# Tuning a minibinder against a DUF3887 domain protein

The target, a DUF3887 domain-containing protein from Alkalimarinus: MRWFMIALFSVALSYSSATLASDPTATNKAGTKKDTKEQLSKAGSDFMSLLLKGRTEQAYQTLLAEVGGDSDRLNQQATDVAAFMLKVREQLGDPISYDLITTDSIKNHFFKQKYLLKFDNAAIVWEINYYQPRDGWKLVDVAYNTDIDALFK

The starting binder, 70 residues long: SYSEEKRLLLRNLAKILELIKEAKKRGVSLQQTIFATIFMMAQFEQKANSGDASDESIEEIYQKGLKFFQ

Predicted starting complex, target first:
């Protein structure tokens, strides 16, 4: 067994103010904005479906095209996440399913979804965050966390 | 070169061992330790592909790996 291929990670959900303090001029690449939380829910499940298929960069690109957001930052994040997910699949096998765990909102200002991506012997929590500054939702961030203890709060 | 490639591999492996040692010290679960190591391996490959072999980048990757233990 190649010991250096044994690994754990926990990407703490870092929704620090720095994410929202991104360069405003970089955030405004137009995409198709979603009108309702129901449409955001479908966009989230489509994202998870592409992740399940191993199409991580396509998942980010499709979500950004549907909702809009900071494309430069999130596409760079997508490259890093795709590299991570490729290594996860090599070490832990392909994911078998996903499930929506929770949704949460602050009126019509913020909308957050948590998904579980399931493997045979592990799981990764995914969180998709949206913000509505005017009339239309924007993708703020996508994060993942391998430490499932946070779900037991 | 072959010598330099081997040196960089050994350096990266040493950082993974350092992470595992820290995980044992903190009592971190095997599962979290595995994910942190997977993350570091993916990051090492990305840095190598971009031509970045600096010790600063490897230390940054190690610090990010430690965030799995929070």
């Amino acid at each position: 067994m190649r010991w250096f291929m044994i690994a754990l990670f926990s990407v703490a959900l870092s929704y620090s103010s720095a994410t929202l303090a991104s360069d405003p001029t970089a955030t405004n690449k137009a995409g198709t904005k979603k009108d309702t939380k129901e449409q955001l829910s479908k966009a989230g499940s489509d994202f998870m479906s592409l992740l399940l298929k191993g199409r991580t960069e396509q998942a980010y690109q499709t979500l950004l095209a549907e909702v809009g957001g900071d494309s430069d930052r999130l596409n760079q994040q997508a490259t890093d996440v795709a590299a991570f997910m490729l290594k996860v699949r090599e070490q832990l096998g392909d994911p078998i399913s996903y499930d929506l765990i929770t949704t949460d909102s602050i009126k019509n200002h913020f909308f957050k979804q948590k998904y579980l991506l399931k493997f045979d012997n592990a799981a990764i929590v995914w969180e998709i965050n949206y913000y509505q500054p005017r009339d239309g939702w924007k993708l703020v961030d996508v994060a993942y966390n391998t430490d499932i203890d946070a779900l037991f709060k | 070169s072959y010598s330099e490639e081997k040196r960089l591999l050994l350096r990266n492996l040493a950082k993974i061992l350092e992470l595992i040692k820290e995980a044992k010290k903190r009592g971190v679960s095997l599962q979290q330790t595995i994910f942190a190591t997977i993350f570091m391996m993916a990051q090492f490959e990305q840095k190598a592909n971009s031509g970045d072999a600096s010790d600063e980048s490897i230390e940054e990757i190690y610090q990010k790996g430690l965030k799995f233990f929070q």

The binder meets the target mainly through its second helix. Binder Phe35 and Ile38 rest on a hydrophobic patch formed by target Phe84, Val88, Leu92, Ala122 and Ile124, while binder Phe39 also lies against target Phe84. Around this patch, binder Gln32 and Gln46 hydrogen-bond to target Thr146 and Asp80 respectively, and binder Glu45 forms a salt bridge with target Lys87.

All structures and outcomes here are model predictions, untested by experiment. Every substitution is in the binder, and each mutant is built on and compared with the baseline, the best design so far.

## Mutant 1

Q: True or false: changing alanine 36 to phenylalanine and glutamine 43 to tyrosine boosts predicted affinity.

A: False; predicted affinity drops sharply. In the baseline, Ala36 has no steady target contact and Gln43 only grazes target Asp80. With two aromatic rings added to helix 2, the model cannot place the binder reliably. Crowding is plausible, though either substitution could be responsible.

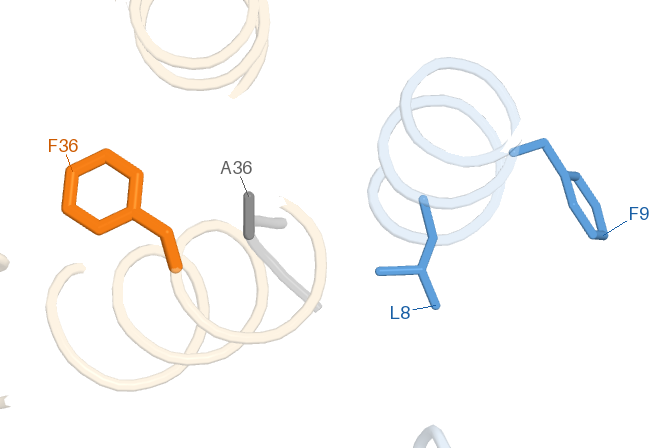
Alanine 36 to phenylalanine near target Leu8 and Phe9, with the old side chain gray, the new one orange and target residues blue. In every panel, a dashed line is a polar contact in that particular model; a bond that most other predictions lack is treated as absent in the text.

## Mutant 2

Q: With threonine 37 to valine, phenylalanine 39 to tyrosine and glutamine 46 to lysine, is binding predicted to be tighter or looser?

A: Neither; it is predicted to be about the same. Position 37 stays out of contact, Tyr39 keeps the packing on target Phe84, and Lys46 replaces the hydrogen bond to target Asp80 with a salt bridge. The pose shifts, bringing binder Ala42 onto target Lys87 and binder Phe68 onto target Phe84, without net benefit. The starting design remains the baseline.

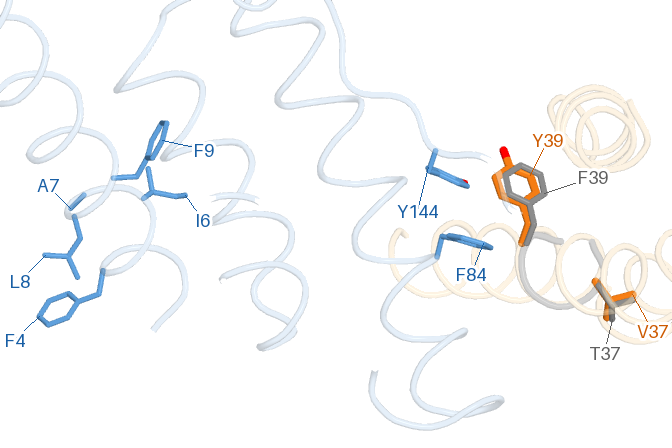
Phenylalanine 39 to tyrosine and threonine 37 to valine, with target residues including Leu8, Phe9 and Phe84.

## Mutant 3

Q: Is leucine 17 to asparagine an upgrade?

A: No, the prediction is more of a sidegrade, and it is not kept. Neither residue at this helix 1 position holds a target contact. The binder moves and its Gln46 loses the hydrogen bond to target Asp80, which suggests that this bond is dispensable.

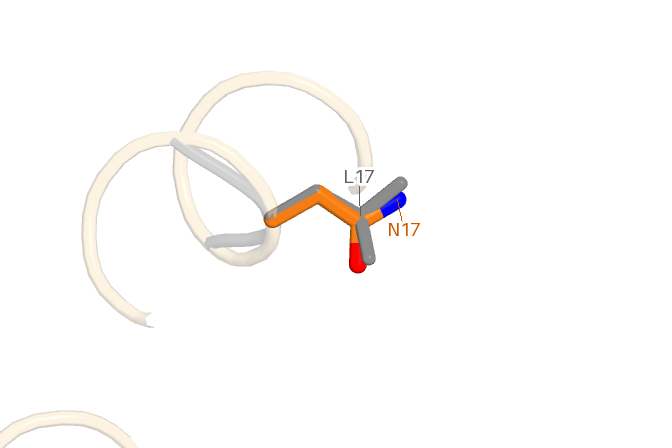
Leucine 17 to asparagine, with the old binder overlaid on the new pose and no target residue near enough to draw.

## Mutant 4

Q: Does alanine 36 to valine make a weaker or stronger partner for the target?

A: Far weaker, the model predicts. Although Ala36 has no steady contact to lose, valine alone leaves the complex without a dependable pose. The position may have little spare room, and valine's branched side chain also suits a helix less well than alanine's methyl group.

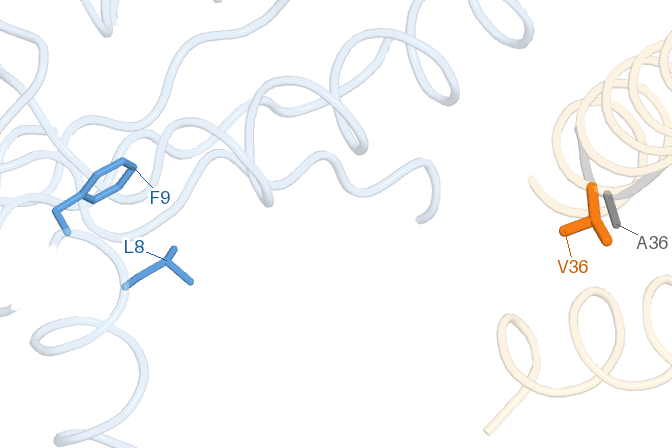
Alanine 36 to valine beside target Leu8 and Phe9.

## Mutant 5

Q: Do leucine 17 to glutamine, alanine 36 to lysine and phenylalanine 68 to leucine compromise recognition?

A: Yes, predicted recognition suffers badly, and no convincing complex emerges. Of the original residues, only Phe68 in helix 3 reaches the target, brushing its Thr146. The effects cannot be separated, but enlarging Ala36 again accompanies a collapse.

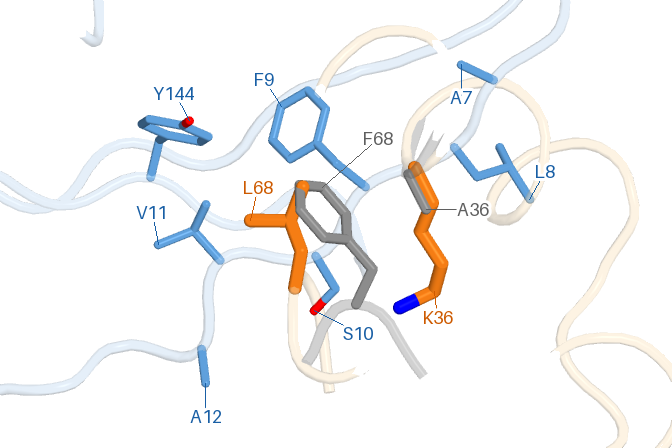
Phenylalanine 68 to leucine and alanine 36 to lysine, overlaid on the baseline pose near target Ala7 to Ala12 and Tyr144.

## Mutant 6

Q: True or false: leucine 13 to glutamine with glutamine 43 to methionine raises predicted affinity.

A: True, predicted affinity goes up, and this becomes the baseline. Position 13 in helix 1 stays out of contact, while the flexible Met43 packs against target Asp80, which Gln43 only skimmed. In the shifted pose, binder Ala42 meets target Lys87 and binder Phe68 meets target Phe84. Binder Met41 leaves target Lys87, and binder Gln46 switches from target Asp80 to the Thr79 backbone. Better packing is a plausible cause, but neither substitution is tested alone.

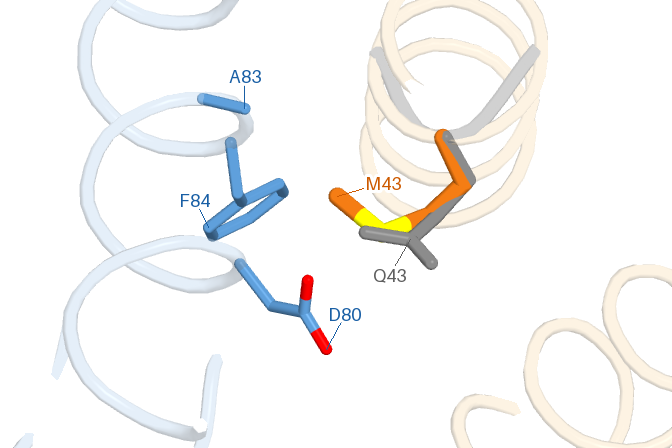
Glutamine 43 to methionine beside target Asp80, Ala83 and Phe84, with the old binder overlaid on the new pose.

## Mutant 7

Q: Does the mutant with methionine 41 to lysine and glutamate 45 to valine bind more tightly or more loosely?

A: Much more loosely, according to the prediction. Val45 cannot form the salt bridge with target Lys87 and scarcely reaches it. Lys41 adds only a glancing touch on target Gln91. Removing a negative charge and adding a positive one probably makes this stretch a poor match for the target's lysine.

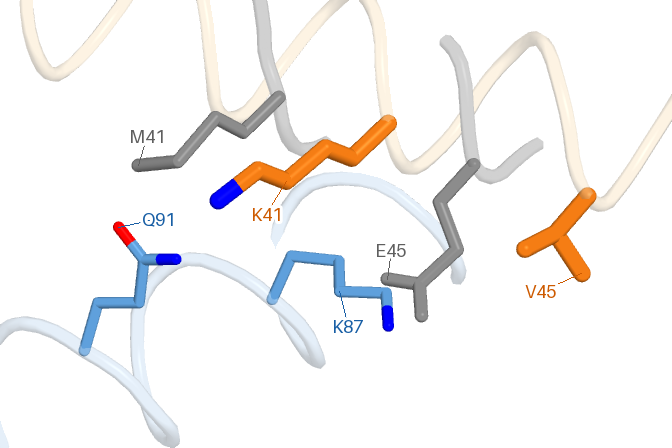
Methionine 41 to lysine and glutamate 45 to valine, with target Lys87 and Gln91.

## Mutant 8

Q: Is combining phenylalanine 35 to alanine, alanine 42 to glycine and glutamine 46 to glycine an upgrade?

A: No, it is a large predicted downgrade, with no reliable pose. Phe35 normally packs against target Val88, Leu92, Ala122, Ile124 and Thr146, a span alanine cannot cover. The glycines also remove side chains that contact target Ala83, Lys87 and Thr79, and may loosen the helix.

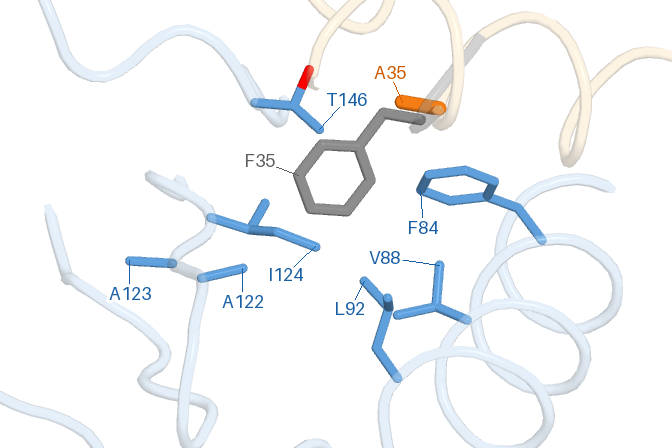
Phenylalanine 35 to alanine, overlaid on the baseline pose among target Val88, Leu92, Ala122 and Ile124.

## Mutant 9

Q: Do phenylalanine 35 to serine and phenylalanine 68 to methionine give a weaker or stronger partner?

A: A far weaker one in the model, which finds no trustworthy placement. Small, polar serine is ill suited to the hydrophobic patch under Phe35. The ring of Phe68, which lies on target Phe84, Tyr144 and Thr146, is removed too, so both losses may contribute.

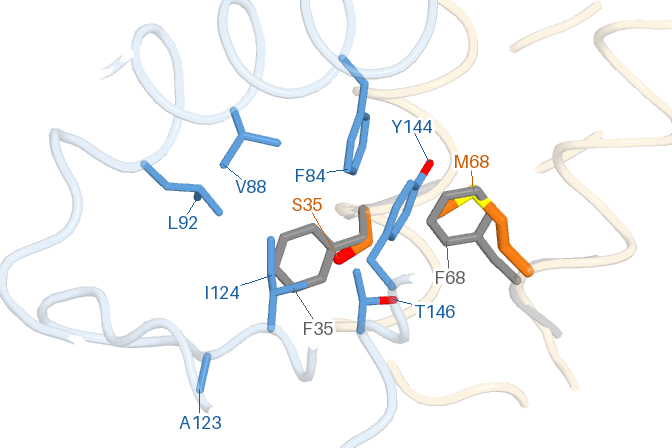
Phenylalanine 35 to serine and phenylalanine 68 to methionine, overlaid on the baseline pose near target Phe84, Leu92 and Tyr144.

## Mutant 10

Q: Does isoleucine 20 to leucine compromise recognition?

A: Yes, predicted recognition declines. Neither side chain at this helix 1 position steadily touches the target, and binder Gln46 even regains its hydrogen bond to target Asp80 as the pose shifts. The contacts do not explain the loss.

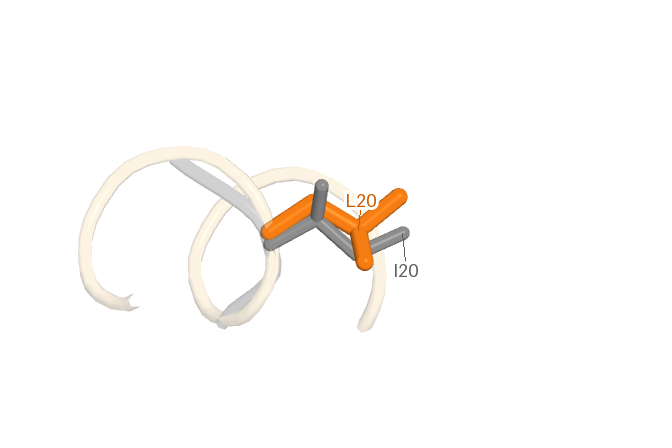
Isoleucine 20 to leucine, with the old binder overlaid on the new pose and no target residue close enough to show.

## Mutant 11

Q: True or false: glutamate 45 to methionine improves predicted affinity.

A: False; predicted affinity goes down. The salt bridge with target Lys87 dwindles to a faint touch. Methionine offers similar length without the charge, so this lone substitution suggests that the carboxylate is what matters.

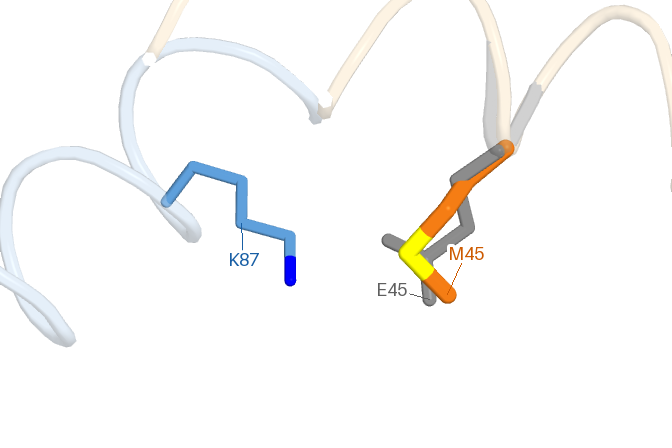
Glutamate 45 to methionine beside target Lys87, with the old binder overlaid on the new pose.

## Mutant 12

Q: After phenylalanine 35 to proline and glutamate 45 to serine, is binding tighter or looser?

A: Far looser, by prediction, and the binder's placement becomes uncertain. The substitutions remove both the ring on the hydrophobic patch and the charge paired with target Lys87. Proline, which lacks a backbone amide hydrogen, may also distort helix 2.

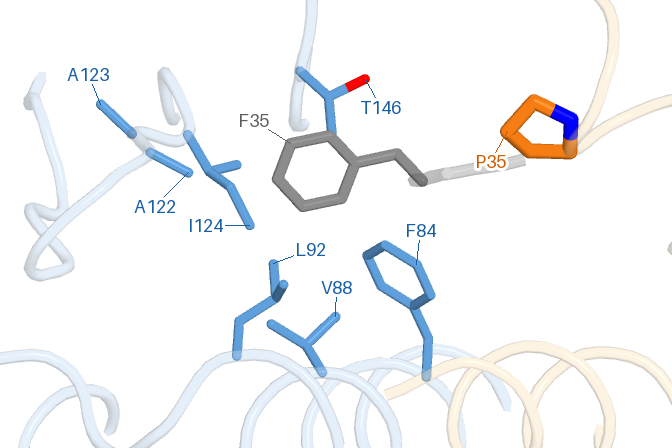
Phenylalanine 35 to proline, overlaid on the baseline pose near target Val88, Leu92 and Ile124.

## Mutant 13

Q: Is phenylalanine 35 to leucine with phenylalanine 39 to tyrosine an upgrade?

A: No, the model predicts a steep downgrade. Leu35 retains target Leu92 and Thr146 but loses Val88, Ala122 and Ile124. Tyr39 still packs on target Phe84 and was tolerated in mutant 2, making position 35 the likelier cause. Being hydrophobic seems insufficient there without the ring's size and shape.

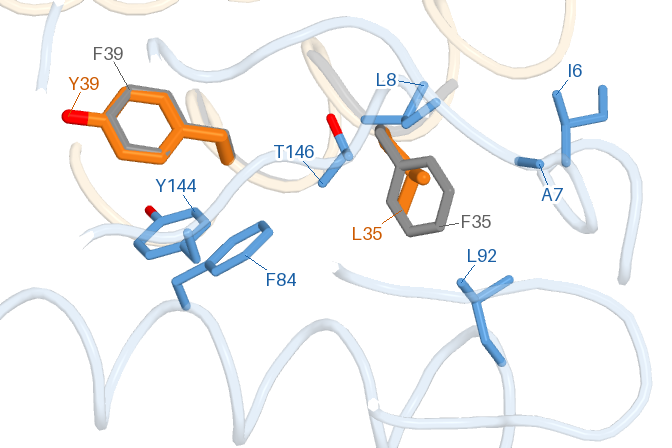
Phenylalanine 35 to leucine and phenylalanine 39 to tyrosine near target Phe84, Leu92 and Thr146, with the old binder overlaid on the new pose.

## Mutant 14

Q: Do asparagine 49 to leucine and phenylalanine 68 to proline make a weaker or stronger partner?

A: Weaker, the prediction indicates. Position 49 in helix 2 has no steady contact either way, whereas Pro68 gives up the packing on target Phe84, Tyr144 and Thr146. That loss probably outweighs binder Met41's return to target Lys87.

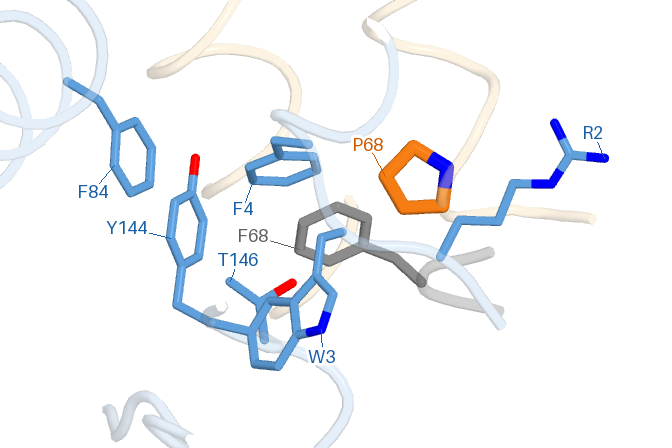
Phenylalanine 68 to proline, with target residues including Phe84, Tyr144 and Thr146.

## Mutant 15

Q: Does glutamine 46 to lysine compromise recognition?

A: No, predicted recognition improves, and this becomes the baseline. Gln46 hydrogen-bonds to the backbone of target Thr79. Lys46 instead lays its long chain along target Thr79, Asp80 and Ala83 and forms a salt bridge with Asp80, a good fit for this acidic edge. The same substitution brought no net gain in mutant 2, so its benefit apparently depends on the rest of the sequence.

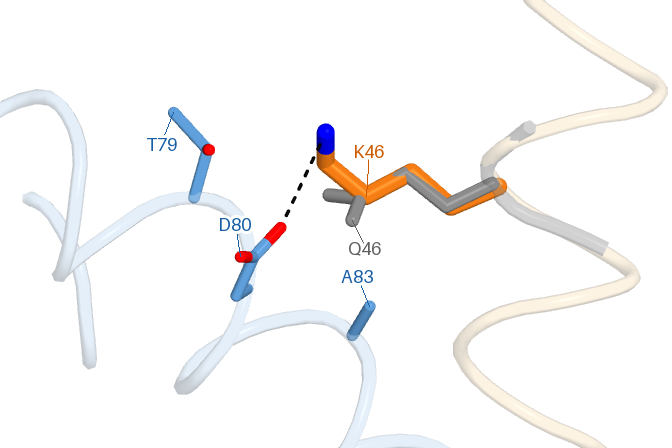
Glutamine 46 to lysine beside target Thr79, Asp80 and Ala83, with the old binder overlaid on the new pose.

## Mutant 16

Q: True or false: phenylalanine 35 to tyrosine with phenylalanine 39 to tyrosine boosts predicted affinity.

A: False; predicted affinity falls a long way. Tyr39 keeps its contact with target Phe84. Tyr35 holds target Leu92, Ile124 and Thr146 but loses Val88 and Ala122 as the pose shifts. The nonpolar patch may accommodate the added hydroxyl poorly, though the two tyrosines are not separated here.

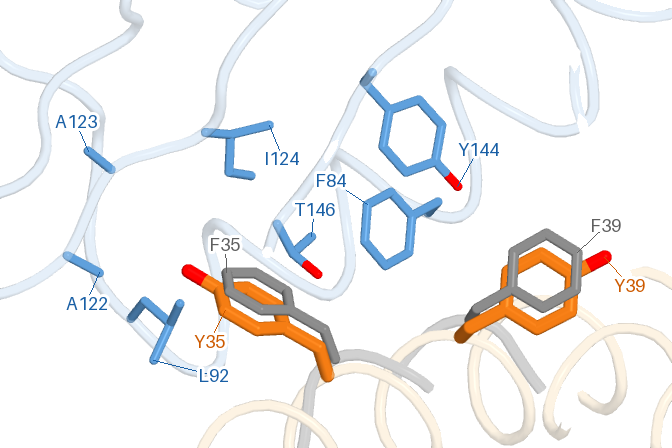
Phenylalanine 35 and phenylalanine 39 to tyrosine, with target residues including Phe84, Leu92, Ala122 and Ile124.

## Mutant 17

Q: With leucine 30 to arginine, glutamine 31 to asparagine and alanine 48 to leucine, is binding tighter or looser?

A: Tighter, the model predicts, and all three helix 2 substitutions are kept. Arg30 packs on target Trp3, where Leu30 had no steady contact; arginine's flat, charged tip often favors aromatic rings. Gln31 only brushed target Ala122, but the shorter Asn31 hydrogen-bonds to the target backbone at Ala123 and Thr146. Position 48 stays out of contact.

As the pose shifts, binder Ile34 gains target Phe4 and Leu92, binder Phe35 gains target Phe119, and binder Ala42 leaves target Ala83. The broader interface plausibly explains the gain, which cannot be assigned to one substitution.

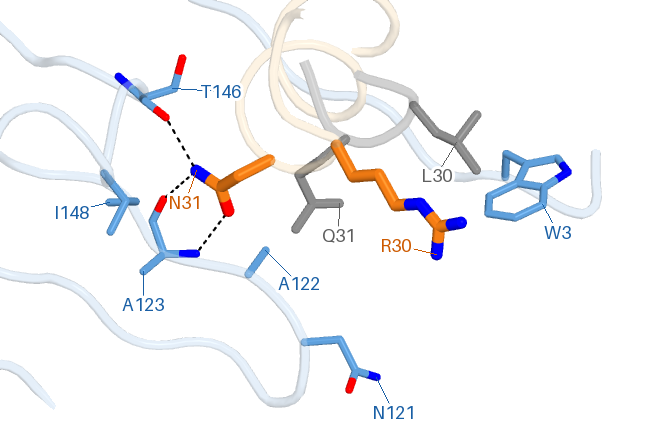
Glutamine 31 to asparagine and leucine 30 to arginine, with target residues including Trp3, Ala123 and Thr146.

## The resulting design

Mutant 17 is the best overall, combining its substitutions with those of mutants 6 and 15. It is predicted to bind far better than the starting design, with a confidently modelled interface.

Its sequence: SYSEEKRLLLRNQAKILELIKEAKKRGVSRNQTIFATIFMMAMFEKKLNSGDASDESIEEIYQKGLKFFQ

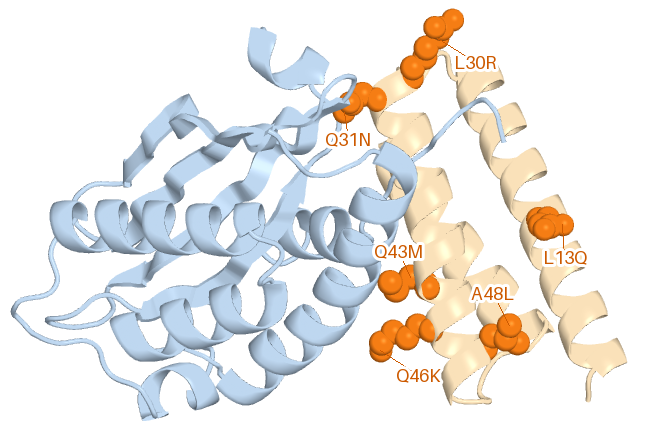
The final complex, with the target pale blue, the binder pale orange and side chains that differ from the start as orange spheres.

## What this target wants

The predictions favor a hydrophobic center on helix 2, anchored by phenylalanine at binder position 35. Every mutant replacing it fares far worse, although each carries other substitutions too. Binder Ile34, Ile38 and Phe39 extend this center across target Phe84, Val88, Leu92 and the N-terminal segment, while Phe68 adds aromatic packing from helix 3.

At the rim, the predictions favor complementary charges: glutamate at binder position 45 for target Lys87, and lysine at 46 for target Asp80. Methionine at 43, arginine at 30 and asparagine at 31 also make fitting contacts, though their individual contributions are unresolved.

The predictions argue against enlarging binder Ala36, whose backbone hydrogen-bonds to target Ile6 in the final model. They also discourage neutralizing binder Glu45, giving up the rings at 35 and 68, and assuming that a residue without target contacts, such as binder Ile20, is free to change.